The starting design was a nanobody modelled against elongation factor 1-beta from Thermoplasma, with all three CDR loops touching the target. Residues are numbered sequentially along each chain, not by an antibody scheme.

Target sequence: MADVLVSFKLLPSDSDVDTSVMESEVKEKLNGVCKINNIEEKDIGFGLKYIHLEVIVEDKEGEVDRIEKVLSMVKGVGEINTENVSLI

Starting nanobody: EVQLVESGGGLVQPGGSLRLSCAASGSDVLILFEAWYRQAPGKGRELVAGINIYGVTTYADSVKGRFTISRDNAKNTLYLQMNSLRPEDTAVYYCAFNVFVYTIGEFGGYWGQGTLVTVSS

Structure prediction before any mutation:
Amino acid sequence: MADVLVSFKLLPSDSDVDTSVMESEVKEKLNGVCKINNIEEKDIGFGLKYIHLEVIVEDKEGEVDRIEKVLSMVKGVGEINTENVSLI
Amino acid sequence: EVQLVESGGGLVQPGGSLRLSCAASGSDVLILFEAWYRQAPGKGRELVAGINIYGVTTYADSVKGRFTISRDNAKNTLYLQMNSLRPEDTAVYYCAFNVFVYTIGEFGGYWGQGTLVTVSS
Repeated sequence: MADVLVSFKLLPSDSDVDTSVMESEVKEKLNGVCKINNIEEKDIGFGLKYIHLEVIVEDKEGEVDRIEKVLSMVKGVGEINTENVSLI
Repeated sequence: EVQLVESGGGLVQPGGSLRLSCAASGSDVLILFEAWYRQAPGKGRELVAGINIYGVTTYADSVKGRFTISRDNAKNTLYLQMNSLRPEDTAVYYCAFNVFVYTIGEFGGYWGQGTLVTVSS
């Protein structure tokens, strides 16, 4: 079974969300769910930040959707955008 | 793809008012920041007013208290209400959107064609 690297952009749900706290909550929620390849805070400008998240999952149907559902349950996570799926 | 069309520019006397509109069309984007910029003859383009996805506004010091940015999400239109206009407000005004494009997973920027505002007696 090949693994895939999946990248996400996670935007806060509102202006009051602390992205460093959101990052910690994401790490905690994904513990035991998937392997985190990279996670970092990015600045868009205009008073906006997002979390860049890379995870490693099995290359099978429904894995990206499963991770997206877990991420949607993290407090402070608003928009979830899946950008890239690459075999590794 | 996003298209932006400005309207509402024209000739106005000092102390007058104008309302600029920016009609947006397009799909498959998340709008992150919407703004009005202006460029006076012989000068660089400067931010006049902006509003981000959370509704947080920012204004250039030179327009605070006189200009108000707003949007009508139902009409997908950005407005700039300009009151107490001065000759130094004379410029071409541009609307600009910073977006996330879902189909390619990338950030992007779009500009309107500009609308001329002339403040003169």

In CDR1, Leu30, Leu32 and Phe33 met the target's Glu79, Ile44 and Phe46, respectively. In CDR2, Asn52, Ile53 and Tyr54 gathered around the target's Leu48, and Tyr54 also covered its Pro12–Ser15 loop. In CDR3, Asn98 touched the target's Phe46, while Phe100, Tyr102 and Phe107 lay across strands bearing its Lys9, Ile44, Tyr50 and Asn81. All structures and outcomes described here were computed, not measured, with each predicted complex judged at its interface. Every variant was made from, and compared with, the best design so far.

The first variant combined Y54I and Y102H and was far less likely to bind, by the model. Tyr54 had hydrogen-bonded to the backbone of the target's Pro12, and Tyr102 had rested on its Asn81. Isoleucine cannot supply that side-chain bond, but no reliable complex emerged, and neither mutation could be blamed alone.

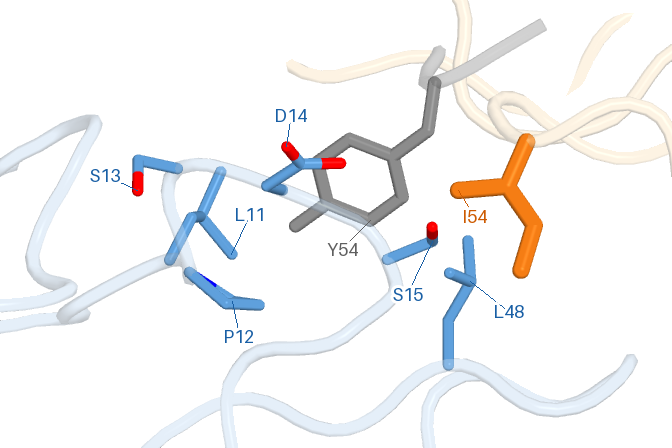
Y54I near the target's Pro12–Ser15 loop and Leu48, with the old side chain gray, the new one orange and target residues blue. Each close-up shows one of several predicted models, with close polar atoms joined by dashes; some don't hold up in repeat predictions, and the text doesn't count them.

F33W left predicted affinity about the same. The tryptophan kept the contact with the target's Phe46, reached Gly45 and hydrogen-bonded to the backbone of Ile44. The binder's Ala35 and Leu47 also met Phe46, while its Asn98 let go. The larger ring fitted without clear benefit and was not kept.

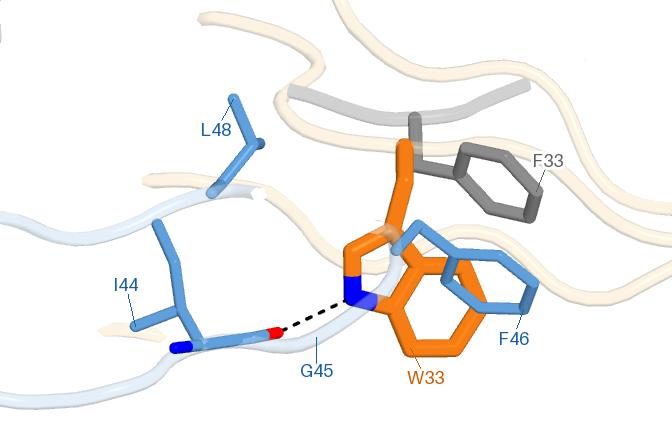
F33W with the target's Ile44, Gly45, Phe46 and Leu48.

With T58F, predicted affinity was higher. Thr58 in CDR2 had made no lasting contact, whereas phenylalanine reached the target's Phe46. Covering more of this aromatic loop residue probably outweighed the loss of the binder's Ile53 and Asn98 contacts. This became the best design so far.

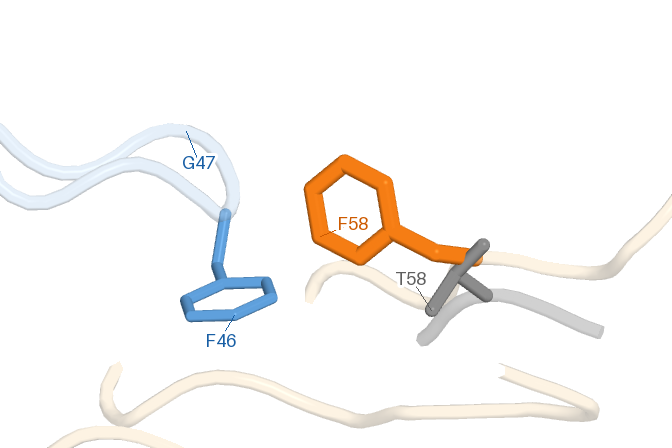
T58F beside the target's Phe46 and Gly47.

G105E made no appreciable difference to predicted affinity. Gly105 in CDR3 had only grazed the target's Lys9 and Glu83, and glutamate found no stable partner, despite the lysine's opposite charge. The binder's Phe107 lost touch with the target's Lys9 and Tyr50, and glycine was retained.

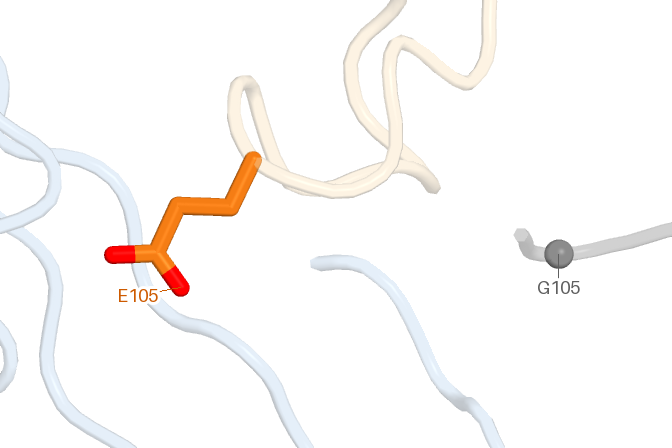
G105E, with the old binder laid onto the new pose and no target residue close enough to draw.

Together, L30I, F33N and Y54W lowered predicted affinity sharply. Ile30 still met the target's Glu79, Asn33 its Phe46 and Trp54 its Pro12–Ser15 loop, but the hydrogen bond to Pro12 disappeared. CDR3 contacts also rearranged, with Phe100 leaving the target's Lys9 and Asn81 for Ile44. The missing bond and the loss of an aromatic ring at position 33 were both plausible causes.

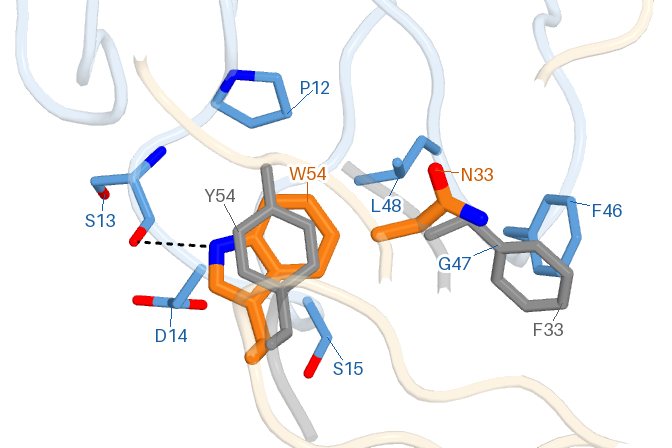
Y54W and F33N with the target's Pro12–Ser15 loop, Phe46 and Leu48.

N52V alone made the nanobody much less likely to bind, by the model. Asn52 had hydrogen-bonded to the backbone of the target's Phe46 while lying against Leu48. Valine has no polar group to replace the amide, and the failure to obtain a dependable pose suggested that this bond helped position CDR2.

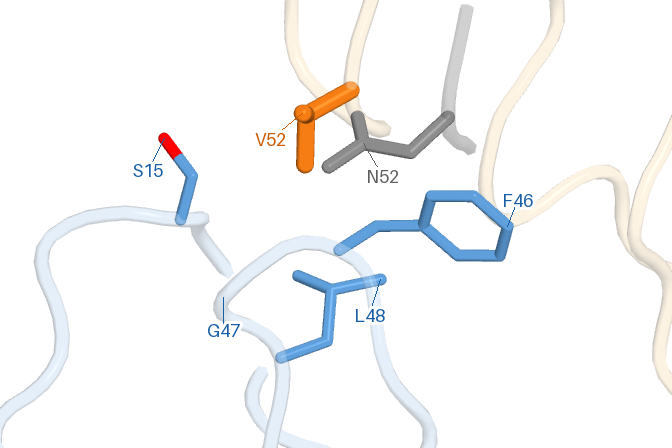
N52V near the target's Phe46, Gly47 and Leu48.

The pair F100L and G105S raised predicted affinity. Leu100 preserved the phenylalanine's contacts with the target's Lys9 and Asn81. Ser105 hydrogen-bonded to both residues, engaged Lys9 through the backbone as well, and lay against Glu83. The binder's Tyr102 gained a backbone hydrogen bond to Asn81, and its Ile53 returned to the target's Leu48. A small hydroxyl seemed well suited to this polar strand surface, although the variant did not separate the two mutations. Both were carried forward.

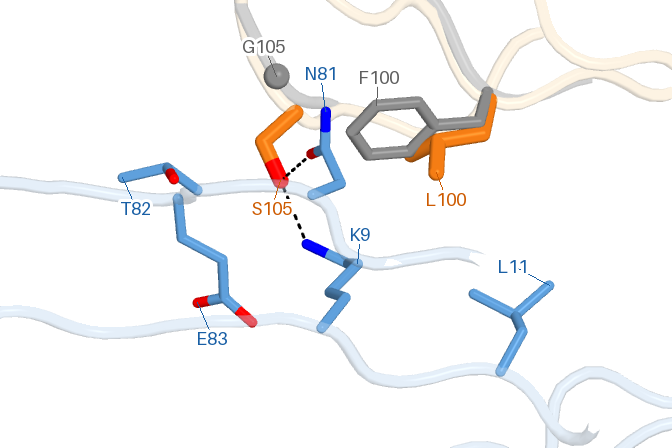
G105S and F100L with the target's Lys9, Asn81 and Glu83.

Predicted affinity fell steeply with S105R. Arginine touched the target's Glu83 and bonded to the backbone of Thr82, but gave up serine's bonds to Lys9 and Asn81. The binder's Tyr102 lost its bond to Asn81 too. A long, positive side chain was probably ill suited to a place beside Lys9.

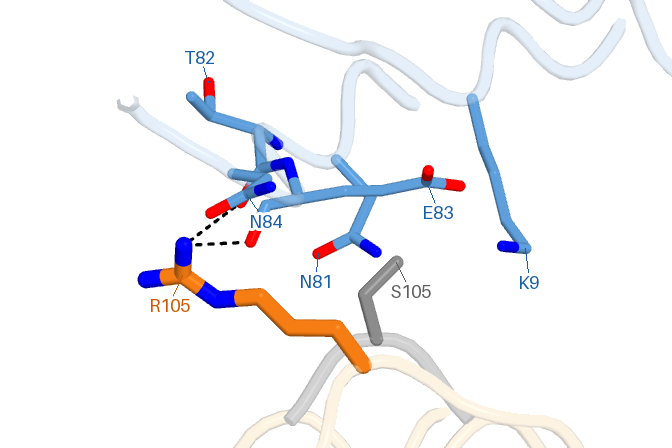
S105R with the target's Lys9, Asn81, Thr82 and Glu83.

A variant carrying Y102Q and S105I was also far less likely to bind, by the model. Gln102 only brushed the target's Asn81 and Thr82, and Ile105 touched Lys9 without bonding to it. Both positions thus lost their hydrogen bonds, and either change could have been responsible.

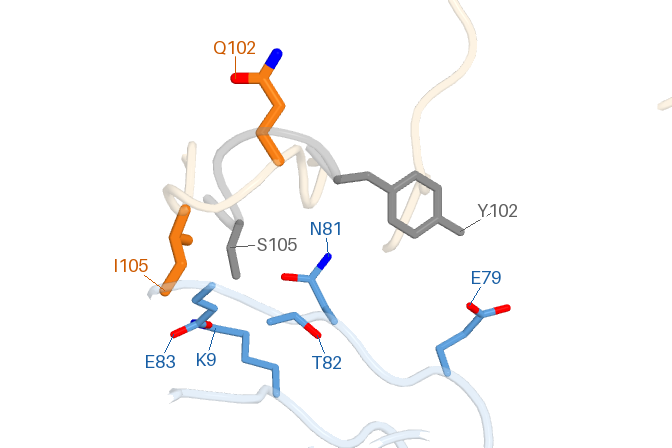
S105I and Y102Q with the target's Lys9, Glu79, Asn81 and Glu83.

For V56K with S105T, predicted affinity was lower. Val56 had been at the fringe of the target's Ser15, and lysine made no regular contact. Thr105 kept the backbone bond to the target's Lys9 and added one to Thr82, but lacked serine's side-chain bonds to Lys9 and Asn81. A hydroxyl alone may therefore not have sufficed, though Lys56 could also have contributed.

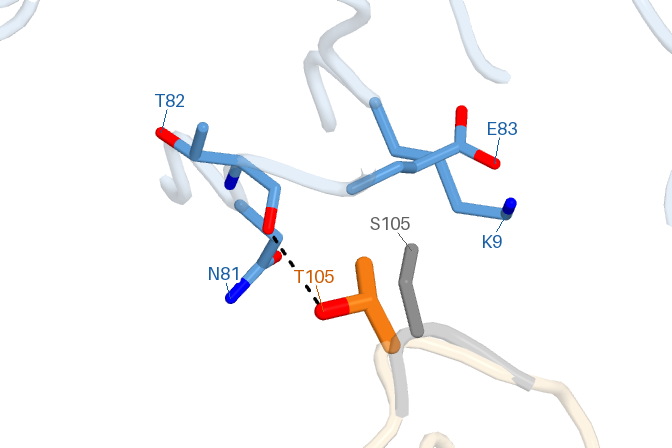
S105T with the target's Lys9, Asn81, Thr82 and Glu83.

Combining L30Y, S105L and F107Y reduced predicted affinity. The nanobody shifted on the target: Tyr30 reached Leu11 as well as Glu79, and Leu105 left the Lys9 patch for Ile44. Tyr107 held none of the phenylalanine's contacts with the target's Lys9, Ile44 and Tyr50. With the pose altered, the loss could not be traced to one mutation.

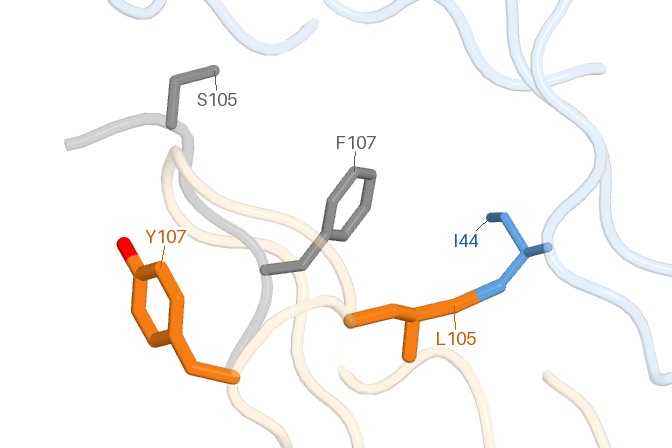
S105L and F107Y with the target's Ile44, the old binder laid onto the new pose.

N52V, F58N and Y102N together left the design far less likely to bind, by the model. They removed the amide and the ring that had engaged the target's Phe46, along with the tyrosine at its Asn81, and no credible pose was found. Since N52V had already done as much by itself, little could be learned about the other two.

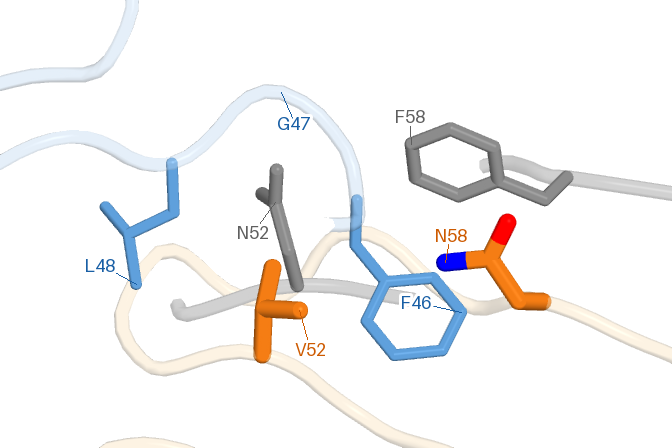
N52V and F58N near the target's Phe46, Gly47 and Leu48.

Lower predicted affinity followed from F33I with S105Y. Ile33 still touched the target's Phe46 and added Leu48. Tyr105 kept the backbone bond to the target's Lys9 and lay against Thr82 and Glu83, but serine's side-chain bonds were gone, as was the bond from the binder's Tyr102. Those losses offered a likely explanation, without clearing Ile33.

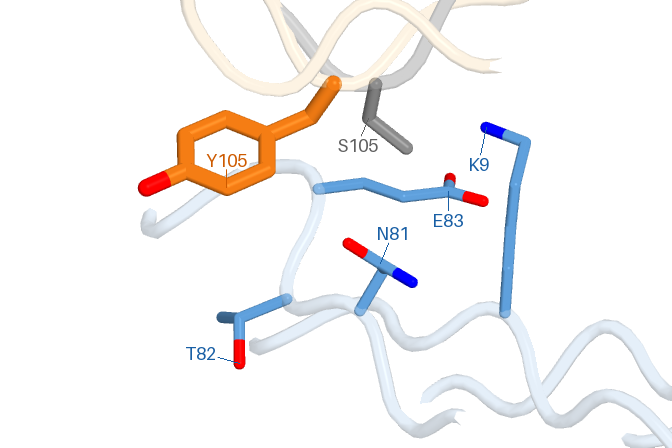
S105Y with the target's Lys9, Asn81, Thr82 and Glu83.

Predicted affinity was essentially unchanged by I53M. The longer, flexible methionine kept isoleucine's contact with the target's Leu48 and extended to Leu11. This hydrophobic patch accepted either side chain, and the mutation was not adopted here.

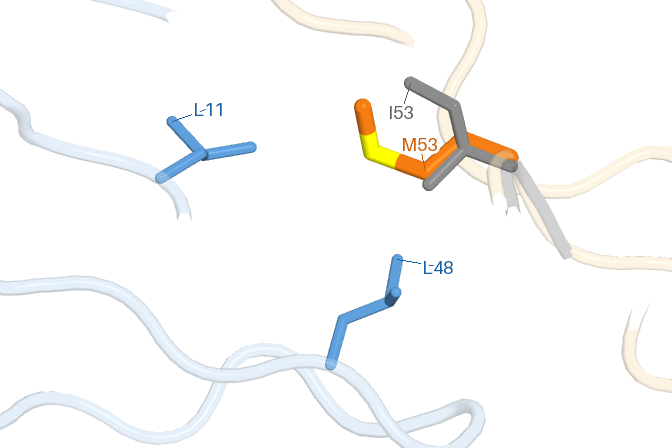
I53M with the target's Leu11 and Leu48.

With N52P and N98T, binding became much less likely, by the model. Both asparagines had bordered the target's Phe46, and the variant could not be placed with any certainty. Proline, like valine, cannot reproduce the hydrogen bond of Asn52, although the effect of Thr98 remained unknown.

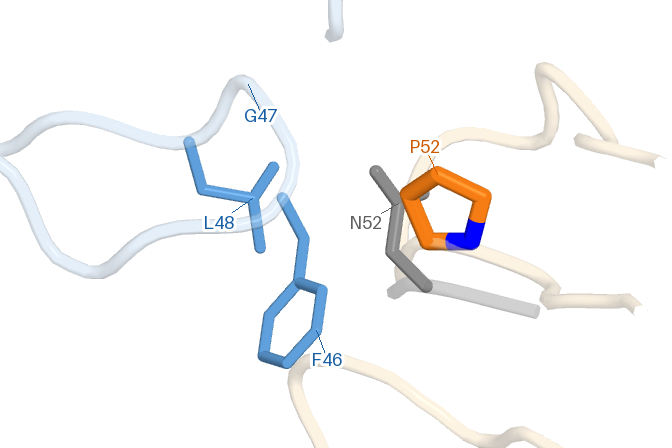
N52P near the target's Phe46, Gly47 and Leu48.

V101D had little effect on predicted affinity and was not retained. Neither valine nor aspartate at this CDR3 position engaged the target consistently. Nearby, the binder's Ser105 traded a bond to the target's Lys9 for one to the Thr82 backbone, and its Tyr102 lost the bond to Asn81, so some rearrangement of this network was evidently tolerated.

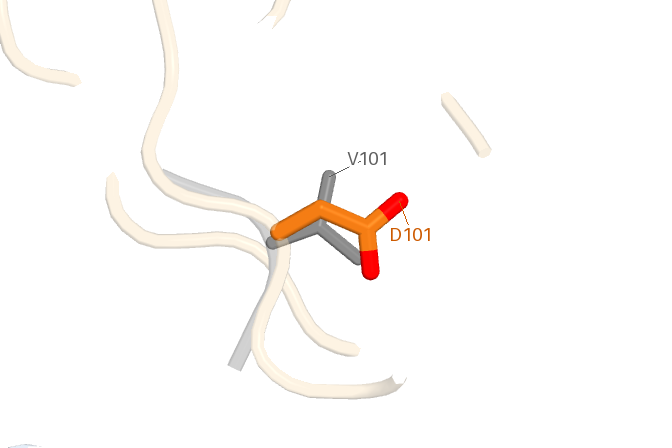
V101D, with no target residue close enough to draw.

The combination of E34Q, I53M and N98L gave higher predicted affinity. Met53 again spanned the target's Leu11 and Leu48. Position 34 stayed off the interface, Leu98 only skimmed the target's Ile44 where asparagine had met Phe46, and the binder's Leu32 left Ile44. The contacts did not explain the gain. Because I53M alone had been neutral, the other mutations probably contributed, perhaps by settling the loops. All three entered the best design so far.

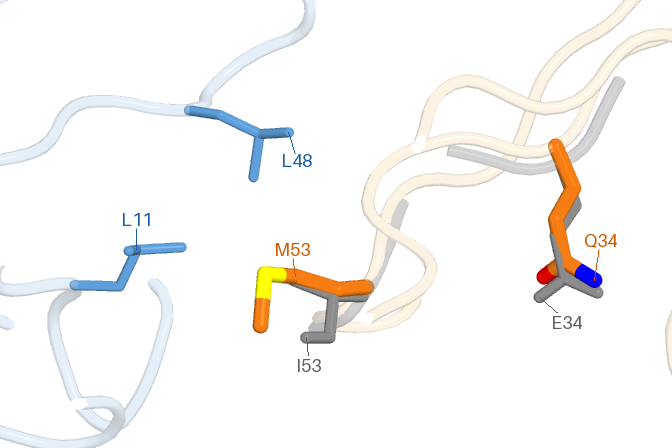
I53M and E34Q, shown with the target's Leu11 and Leu48.

On that background, S105L lowered predicted affinity. Leucine kept the backbone bond to the target's Lys9 and lay along Asn81, Thr82 and Glu83, while the binder's Tyr102 lost a contact with the target's Glu79. Nonpolar bulk apparently could not make up for serine's side-chain hydrogen bonds.

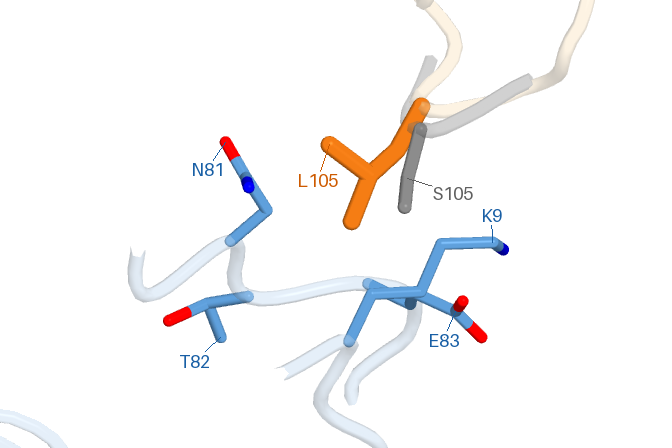
S105L with the target's Lys9, Asn81, Thr82 and Glu83.

The reversion L100F made the nanobody less likely to bind, by the model. Phenylalanine touched the target's Lys9 and Asn81 just as leucine had, but the binder's Ser105 lost its bonds to Lys9, and its Tyr102 left the target's Glu79. Leucine therefore mattered in its own right, probably by leaving room for its neighbours to reach the target.

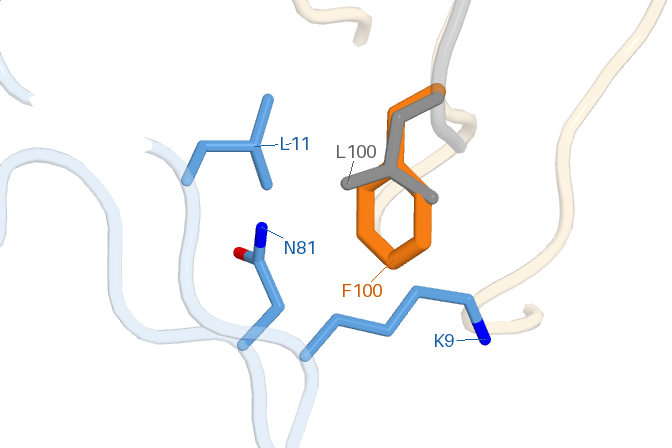
L100F with the target's Lys9, Leu11 and Asn81.

The best design overall carried E34Q, I53M, T58F, N98L, F100L and G105S. Its interface was confidently modelled, and its predicted affinity was far higher than that of the starting nanobody.

Final nanobody: EVQLVESGGGLVQPGGSLRLSCAASGSDVLILFQAWYRQAPGKGRELVAGINMYGVTFYADSVKGRFTISRDNAKNTLYLQMNSLRPEDTAVYYCAFLVLVYTISEFGGYWGQGTLVTVSS

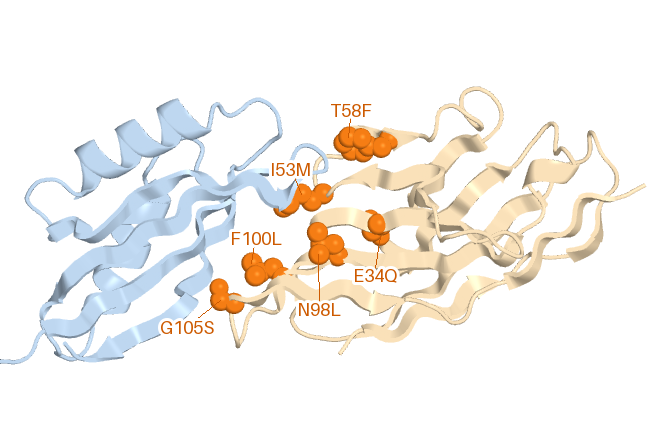
The whole final complex, with the target pale blue, the binder pale orange and side chains that differ from the start as orange spheres.

Taken together, the predictions favored hydrophobic cover of the target's Phe46 and Leu48, held in place by hydrogen bonds to the neighbouring backbone. On the binder, this meant aromatic rings at positions 33 and 58, isoleucine or methionine at 53, and Asn52 bonded to the Phe46 backbone. They also favored keeping Tyr54 on the target's Pro12–Ser15 loop, Tyr102 at its Asn81 and Phe107 over its Ile44 and Tyr50, although these three were only replaced alongside other mutations. At the target's Lys9 and Asn81, they preferred a small hydrogen-bonding serine at binder position 105, supported by leucine at 100. They weighed against nonpolar replacements for Asn52, phenylalanine at 100 alongside Ser105, and larger side chains in place of that serine.